The target is a peptidase M16 inactive domain protein from Burkholderiales, possibly a single domain of it.

Target sequence: MLPTPDKQNAHMAVFLPVPLMDSDPDYAPLTLANHLLGGGGSSRLWVRIREKEGLSYGVYSYLAWNQDERNSPWQAQAIFAPQNRPKVEAAFREEVARALQEGFTATELQEAQRGLISARRLSRAQDARLAAGLASNLRLDRTFAISQQVDDAIAAATLEQVNAALRKYIRPEAFVYGFGGDFKE

Starting minibinder: GKFEVKMIHFYEDHPSLIYSNIHYVVRMYLKDNYGEDYTEEEIEKMTDKRSKRVFKKTMKKVEKEKKKQ

Predicted complex (target, then binder):
């Protein structure tokens, strides 16, 4: 009587060490590259895997923010039906490779700059209100100053800088993949 | 069916990244299947236990592949 157990989702996690901190010149261009690749609803990964192929409920990438040391890992995650794992993995690998080979377009960059800066400004305001009673004023002031400097660098980043950062730091041969789910062989 | 974690690409020098991958996918699987029945604390304890088991098995595989080289 019961239909298939379609509540059973599988997950992909990808991790990559990236030797950057928030004050490095390449950090802002890489933040933009990440946003274009998998950070928003118009990103390459989302459009390919979620919209065009219908393989996943969500696919996202994130660049860590580190203010203390040059260690800002990049990660990607996806949620999908277990039978889609091979196609999700293949599409992910192909789309990352395509972005590395082709780069992004000027139109994509302009849209990403507006969207990412708006999202970061909102997040910073929410964090400031939440953190007001928890952290020292000096550390909080430094954090927001650096974060604003990153916003300014995002706004000023050229397409050449963004494509170069992608190619320099996103290294598919170094990805660590994990897949979890109720898989059938 | 059975739950499993597959690790496709490893660096010998990044066991913490392997563990982080395992922990993430284990946590998401447990939340999907048991999140309505257990507290967040209970889910976290279940995640830790299963993640350590999967990690141990994964690292044994990593060591075997290194010996083949």
């Amino acid at each position: 009587m019961l239909p298939t157990p379609d509540k059973q989702n599988a997950h992909m996690a990808v991790f990559l060490p990236v030797p950057l901190m928030d004050s490095d010149p390449d950090y802002a261009p890489l933040t933009l590259a990440n946003h274009l690749l998998g950070g928003g609803g118009s990103s390459r990964l989302w459009v390919r895997i979620r919209e065009k192929e219908g393989l996943s409920y969500g696919v996202y990438s994130y660049l860590a923010w580190n203010q203390d040391e040059r260690n800002s890992p990049w990660q990607a995650q996806a949620i999908f039906a277990p039978q889609n794992r091979p196609k999700v993995e293949a599409a992910f690998r192909e789309e990352v490779a395509r972005a590395l080979q082709e780069g992004f377009t000027a139109t994509e960059l302009q849209e990403a700059q507006r969207g990412l800066i708006s999202a970061r400004r909102l997040s910073r305001a929410q964090d400031a209100r939440l953190a007001a009673g928890l952290a020292s004023n000096l550390r909080l002031d430094r954090t927001f100053a650096i974060s604003q400097q990153v916003d300014d660098a995002i706004a000023a980043a050229t397409l050449e800088q963004v494509n170069a950062a992608l190619r320099k730091y996103i290294r598919p041969e170094a990805f660590v993949y994990g897949f979890g789910g109720d898989f059938k062989e | 069916g059975k739950f499993e974690v597959k690790m496709i690409h490893f660096y010998e020098d990044h066991p913490s990244l392997i563990y982080s991958n395992i922990h993430y996918v284990v946590r998401m699987y447990l939340k999907d299947n048991y999140g309505e029945d257990y507290t967040e604390e209970e889910i976290e304890k279940m995640t830790d236990k299963r993640s350590k088991r999967v990690f141990k098995k994964t690292m044994k595989k990593v060591e075997k592949e290194k010996k083949k080289q």

All structures and binding effects described here are computed predictions, not experimental findings.

The first mutant combines G1R and F3Y in the binder's N-terminal loop with V25I and D32E in its helix, and is predicted to leave binding about unchanged. Arg1 and Tyr3 behave much like the residues they replace. Ile25 trades the target's His11 and Gly180 for Ala13 and Gly178, while Glu32 adds a hydrogen bond to the target's Asn9. Elsewhere, the binder's Tyr11 loses a hydrogen bond, so gains and losses may cancel. The starting design is kept.

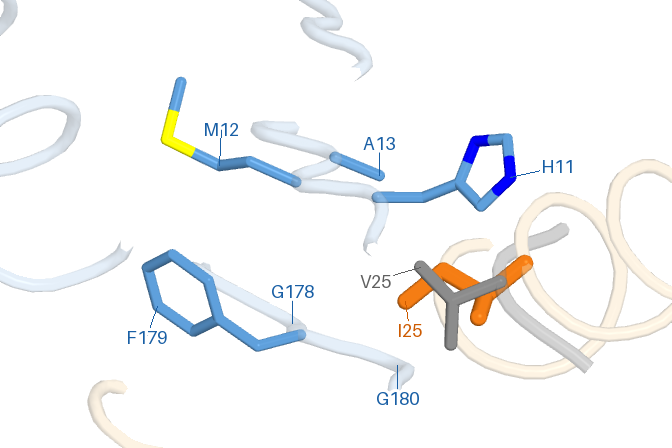
V25I near the target's His11, Ala13 and Gly178 to Gly180, with the old side chain in gray, the new one in orange and target residues in blue. In every panel, a dashed line is a polar contact in that particular model; the text follows the consensus of the predictions, so the two can differ.

I8K, in the binder's strand, is predicted to be harmless but brings no advantage. Both residues make a backbone hydrogen bond with the target's Tyr177. Lysine gains a salt bridge to the target's Glu89, but gives up isoleucine's contact with Phe179 and brings positive charge near Arg85 and Arg93. These effects plausibly offset each other, and the edit is set aside.

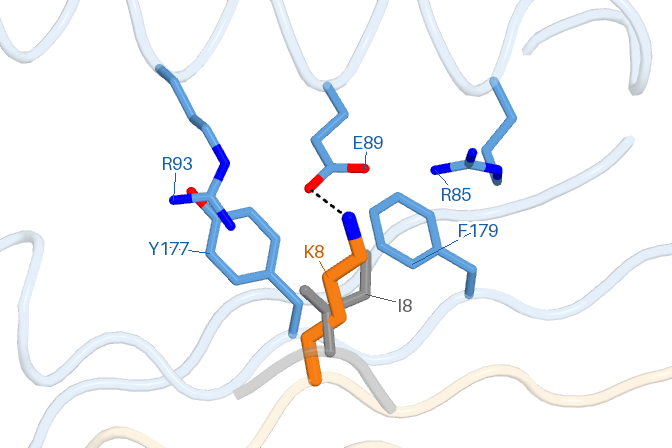
I8K among the target's Arg85, Glu89, Arg93, Tyr177 and Phe179.

With V5P, in the same strand, the modelled interface deteriorates sharply. Val5 only grazes the target's Phe179 and Gly180, yet the mutant cannot be placed reliably on the target. The likely cause is the backbone: proline lacks an amide hydrogen and fits poorly within a strand, and the binder's neighboring Glu4 and Lys6 both pair with the target's backbone. Valine stays.

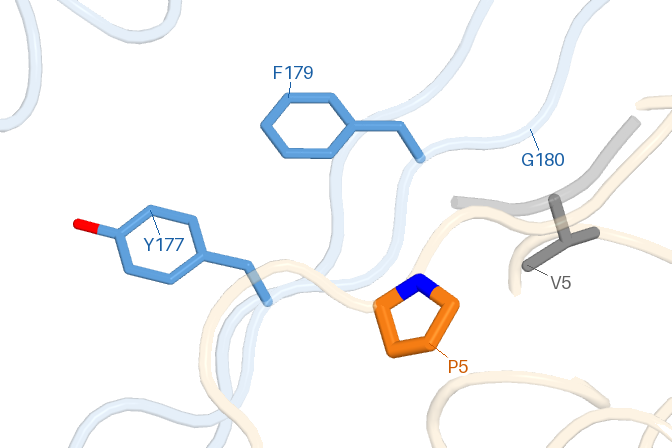
V5P laid onto the earlier design's pose, beside the target's Tyr177, Phe179 and Gly180.

The next mutant joins M7E and I8V in the strand with F3Y and Y11N in the flanking loops, and comes out behind in the prediction. All the edited positions are left with only glancing contact. Binder residue 8 loses its backbone hydrogen bond with the target's Tyr177, and residue 11 loses its bond to Ala174. The strand seems to loosen, though no single edit can be blamed, and none is kept.

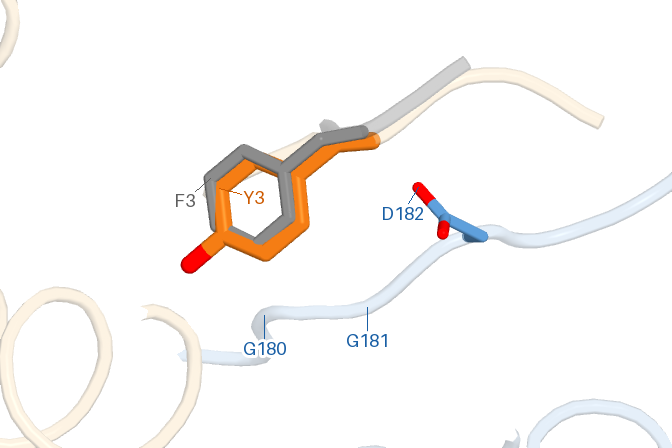
F3Y next to the target's Gly180, Gly181 and Asp182.

F3E, in the N-terminal loop, is predicted to be very harmful. The binder's Phe3 lies against the target's Gly180 and Gly181, and with glutamate the model finds no dependable arrangement of the complex. Glycines leave flat backbone exposed, which an aromatic ring can cover well, whereas a carboxylate there would probably lose water without gaining a partner. The edit is dropped.

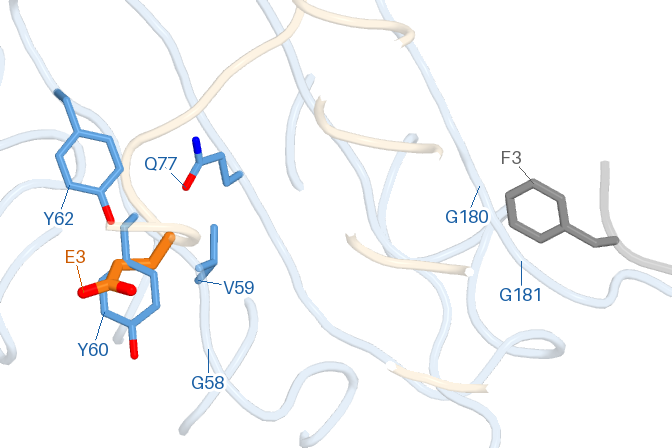
F3E laid onto the earlier design's pose, with the target's Tyr60, Tyr62, Gln77, Gly180 and Gly181.

Tried alone, the strand edit I8V makes little predicted difference. Valine preserves the backbone bond with the target's Tyr177 and the contact with Phe179, so isoleucine's extra carbon appears dispensable. This also suggests that I8V alone does not explain the earlier combination's setback. The starting design remains the best design so far.

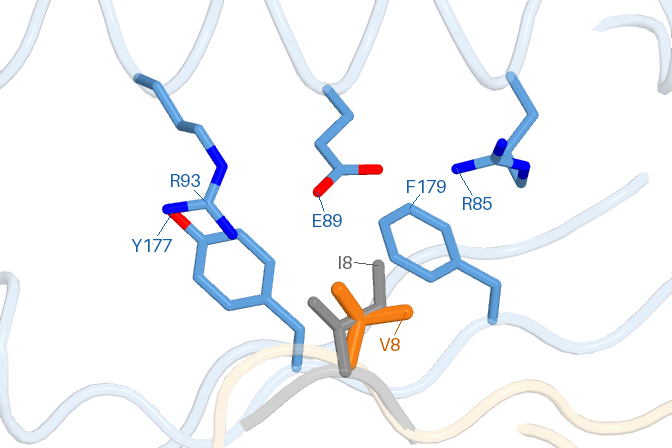
I8V with the target's Arg85, Glu89, Arg93, Tyr177 and Phe179.

F10P, in the loop after the strand, is predicted to strengthen binding greatly. The binder's Phe10 has no lasting contact with the target, whereas proline nestles against the target's Ala174 and Val176. This apparently outweighs the binder's Tyr11 losing its hydrogen bond and packing with Ala174. Proline restricts the backbone, so it may also hold the loop in a shape that suits the target. This mutant becomes the best design so far.

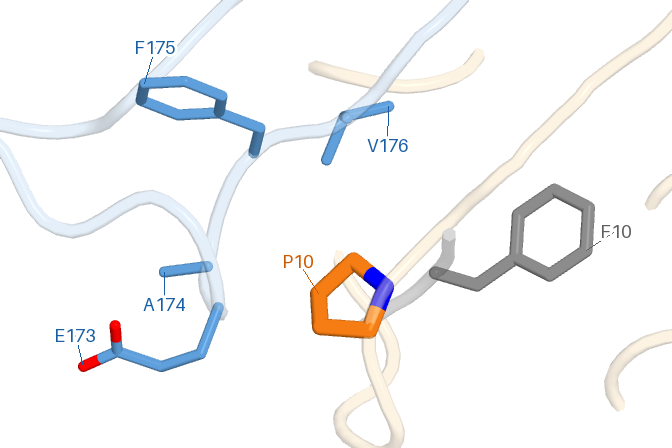
F10P beside the target's Glu173, Ala174, Phe175 and Val176.

On that background, the helix edit Y24T comes out roughly level in the prediction. Tyr24 rests on the target's Ala13 and Gln77 and hydrogen-bonds to the latter. The smaller threonine keeps Ala13 and touches Phe15 in place of Gln77, while the binder's Asn21 gains a bond to the backbone of the target's Gly178. The helix seems able to resettle without the large ring, but the edit is not adopted.

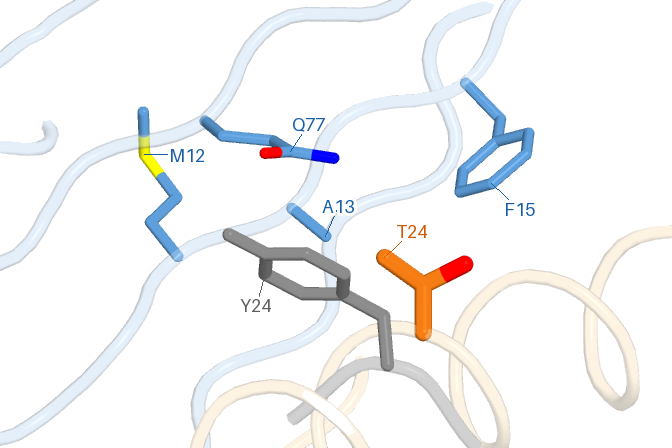
Y24T facing the target's Met12, Ala13, Phe15 and Gln77.

Combining E4T and K6R in the strand with Y24F and D32A in the helix is predicted to weaken binding severely. The strand keeps its backbone bonds, but Thr4 loses contact with the target's Phe183, and Arg6 stops packing against the target's Arg85 and Phe179 while remaining near Arg85's positive charge. Phe24 and Ala32 cannot make the former hydrogen bonds to the target's Gln77 and His11. These losses may add up, although their shares are unknown. The edits are discarded.

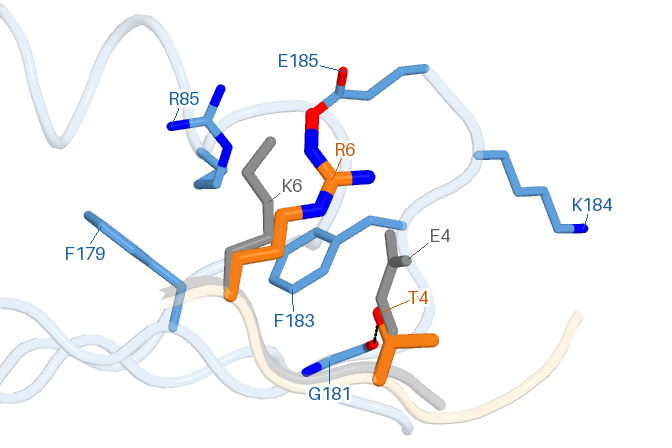
K6R and E4T near the target's Arg85, Phe179, Gly181 and Phe183.

Another mutant carries K2R in the N-terminal loop, E4P in the strand, and V25E and Y34F in the helix. It falls far behind in the prediction, with no trustworthy placement on the target. Proline may disrupt the backbone pairing that Glu4 makes with the target's Gly181, and Glu25 would put charge where valine contacts the target's His11, Phe179 and Gly180. Previously, the binder's Lys2 bonded to the target's Asp182 through backbone, and its Tyr34 made no persistent contact. No edit is isolated as the cause, and none is carried forward.

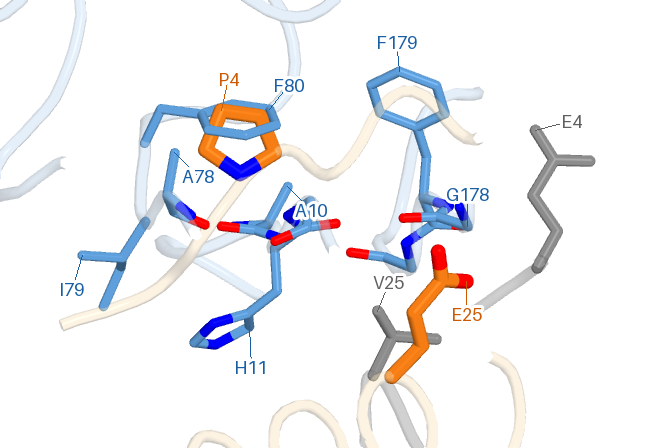
V25E and E4P laid onto the earlier design's pose, with the target's His11, Met12, Ile79, Phe179 and Gly180.

K6I, in the strand, is predicted to be helpful. Like lysine, isoleucine lies against the target's Arg85, Phe179 and Phe183 and shares backbone hydrogen bonding with Phe179, but it brings no positive charge near Arg85. The gain probably comes from removing that repulsion while keeping a good hydrophobic fit, and branching at the beta carbon also suits a strand. K6I joins F10P in the best design so far.

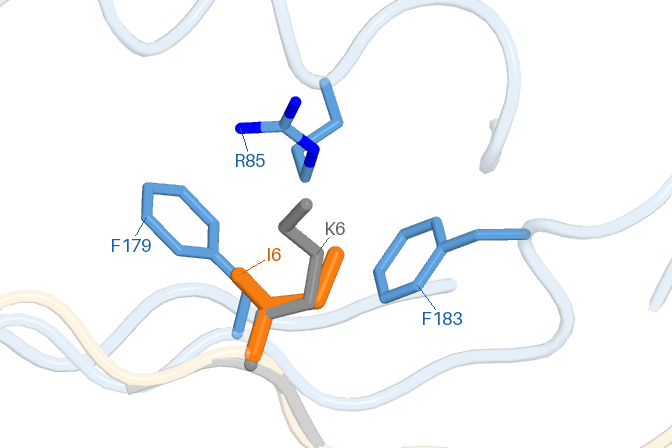
K6I against the target's Arg85, Phe179 and Phe183.

D37F, farther along the helix, is predicted to weaken binding. Asp37 makes no regular contact with the target, while phenylalanine reaches the target's Pro3, and the binder's Tyr29, Asp32 and Asn33 gain contacts too. These additions do not explain the result, so the cost may lie in replacing a soluble side chain with an exposed greasy one. Aspartate is retained.

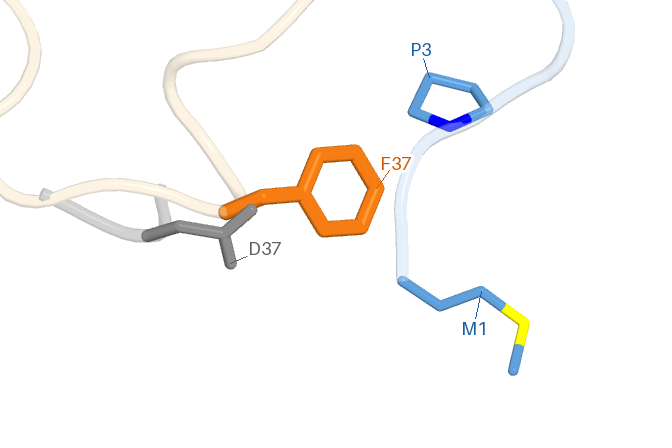
D37F near the target's Met1 and Pro3.

Back in the strand, I6W is harmful in the prediction. Tryptophan keeps the backbone pairing and still touches the target's Arg85 and Phe183, but it no longer packs against Phe179, and the binder's Glu4 loses contact with the target's Phe183. The site seems to reward a compact shape as well as hydrophobicity, so isoleucine stays.

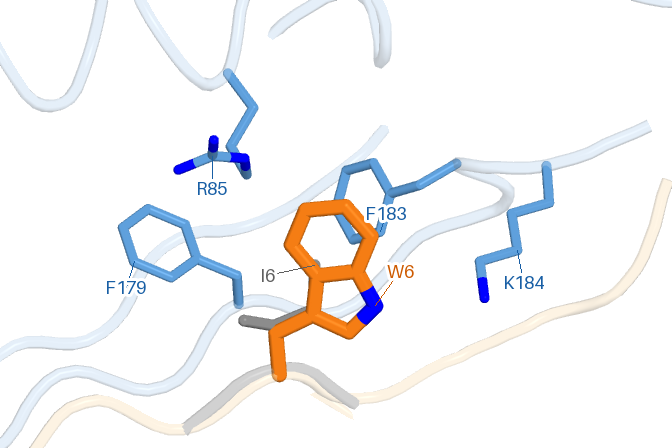
I6W with the target's Arg85, Phe179, Phe183 and Lys184.

The strand edit E4Q has no clear effect on predicted binding. Glutamine preserves the backbone pairing with the target's Gly181 and the contact with Phe183, and adds a hydrogen bond to Phe183's backbone. Nearby, the target's Asp182 exchanges its bond with the binder's Lys2 for bonds with Phe3 and Tyr29. The charge at position 4 appears to matter little, and the edit is not kept.

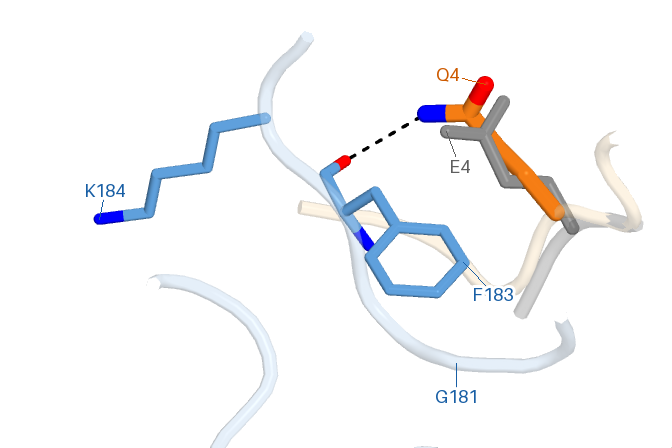
E4Q beside the target's Gly181, Phe183 and Lys184.

When I8K in the strand is combined with N21V, Y24Q and M28L in the helix, the modelled interface improves. Lys8 forms a salt bridge with the target's Glu89, though it remains near Arg85. Val21 gives up asparagine's hydrogen bonds to the target's backbone and makes nonpolar contact with Ala13, Phe15, Val176 and Tyr177. Gln24 retains the hydrogen bond to the target's Gln77 and touches Phe15, while Leu28 adds Gln77 to methionine's contact with His11. A closer fit of the helix is a plausible reason, but the credit belongs to the group, especially as I8K alone was neutral on the starting design. All four edits are kept.

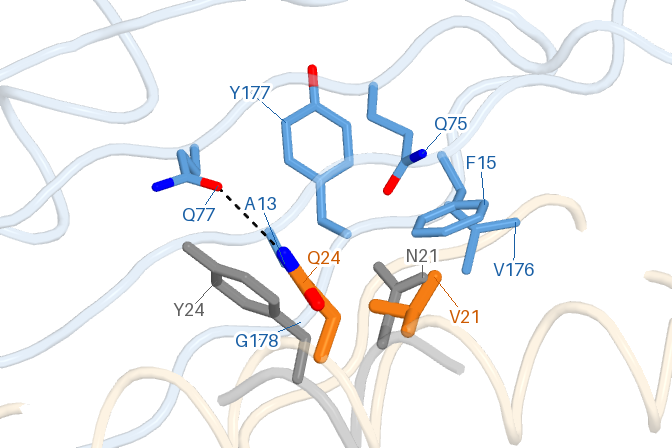
N21V and Y24Q against the target's Ala13, Phe15, Gln77, Val176 and Tyr177.

This mutant is the best design overall. It carries K6I, I8K, F10P, N21V, Y24Q and M28L, has a confidently modelled interface, and comes out far ahead of the starting design in the prediction.

Final minibinder: GKFEVIMKHPYEDHPSLIYSVIHQVVRLYLKDNYGEDYTEEEIEKMTDKRSKRVFKKTMKKVEKEKKKQ

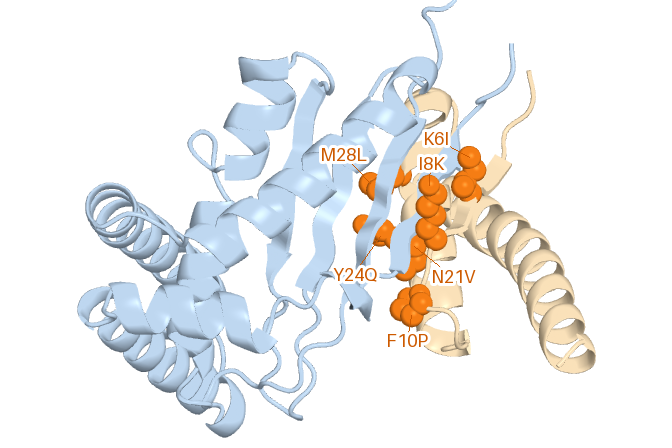
The final complex, with the target in pale blue, the binder in pale orange and the side chains that differ from the start as orange spheres.

For this target, the predictions favor a binder strand whose positions 4, 6 and 8 pair with the backbone of the target's Gly181, Phe179 and Tyr177. Binder position 6 does best with a compact, uncharged hydrophobic side chain, while position 4 accepts glutamate or glutamine and position 8 accepts isoleucine, valine or lysine. On either side of the strand, they favor an aromatic ring at position 3 over the target's glycines and proline at loop position 10 beside the target's Ala174.

In the binder's helix, the favored design places nonpolar side chains at positions 17, 21, 25 and 28 across the target's sheet, around His11, Ala13, Phe15 and Val176 to Phe179. Polar groups at binder positions 24 and 32 bond to the target's Gln77 and His11, though position 24 also tolerates a small threonine.

The predictions argue against proline within the pairing strand, glutamate at position 3, positive charge or great bulk at position 6, and phenylalanine at the peripheral position 37. Charge at position 25 is also suspect, although it appears only alongside other edits.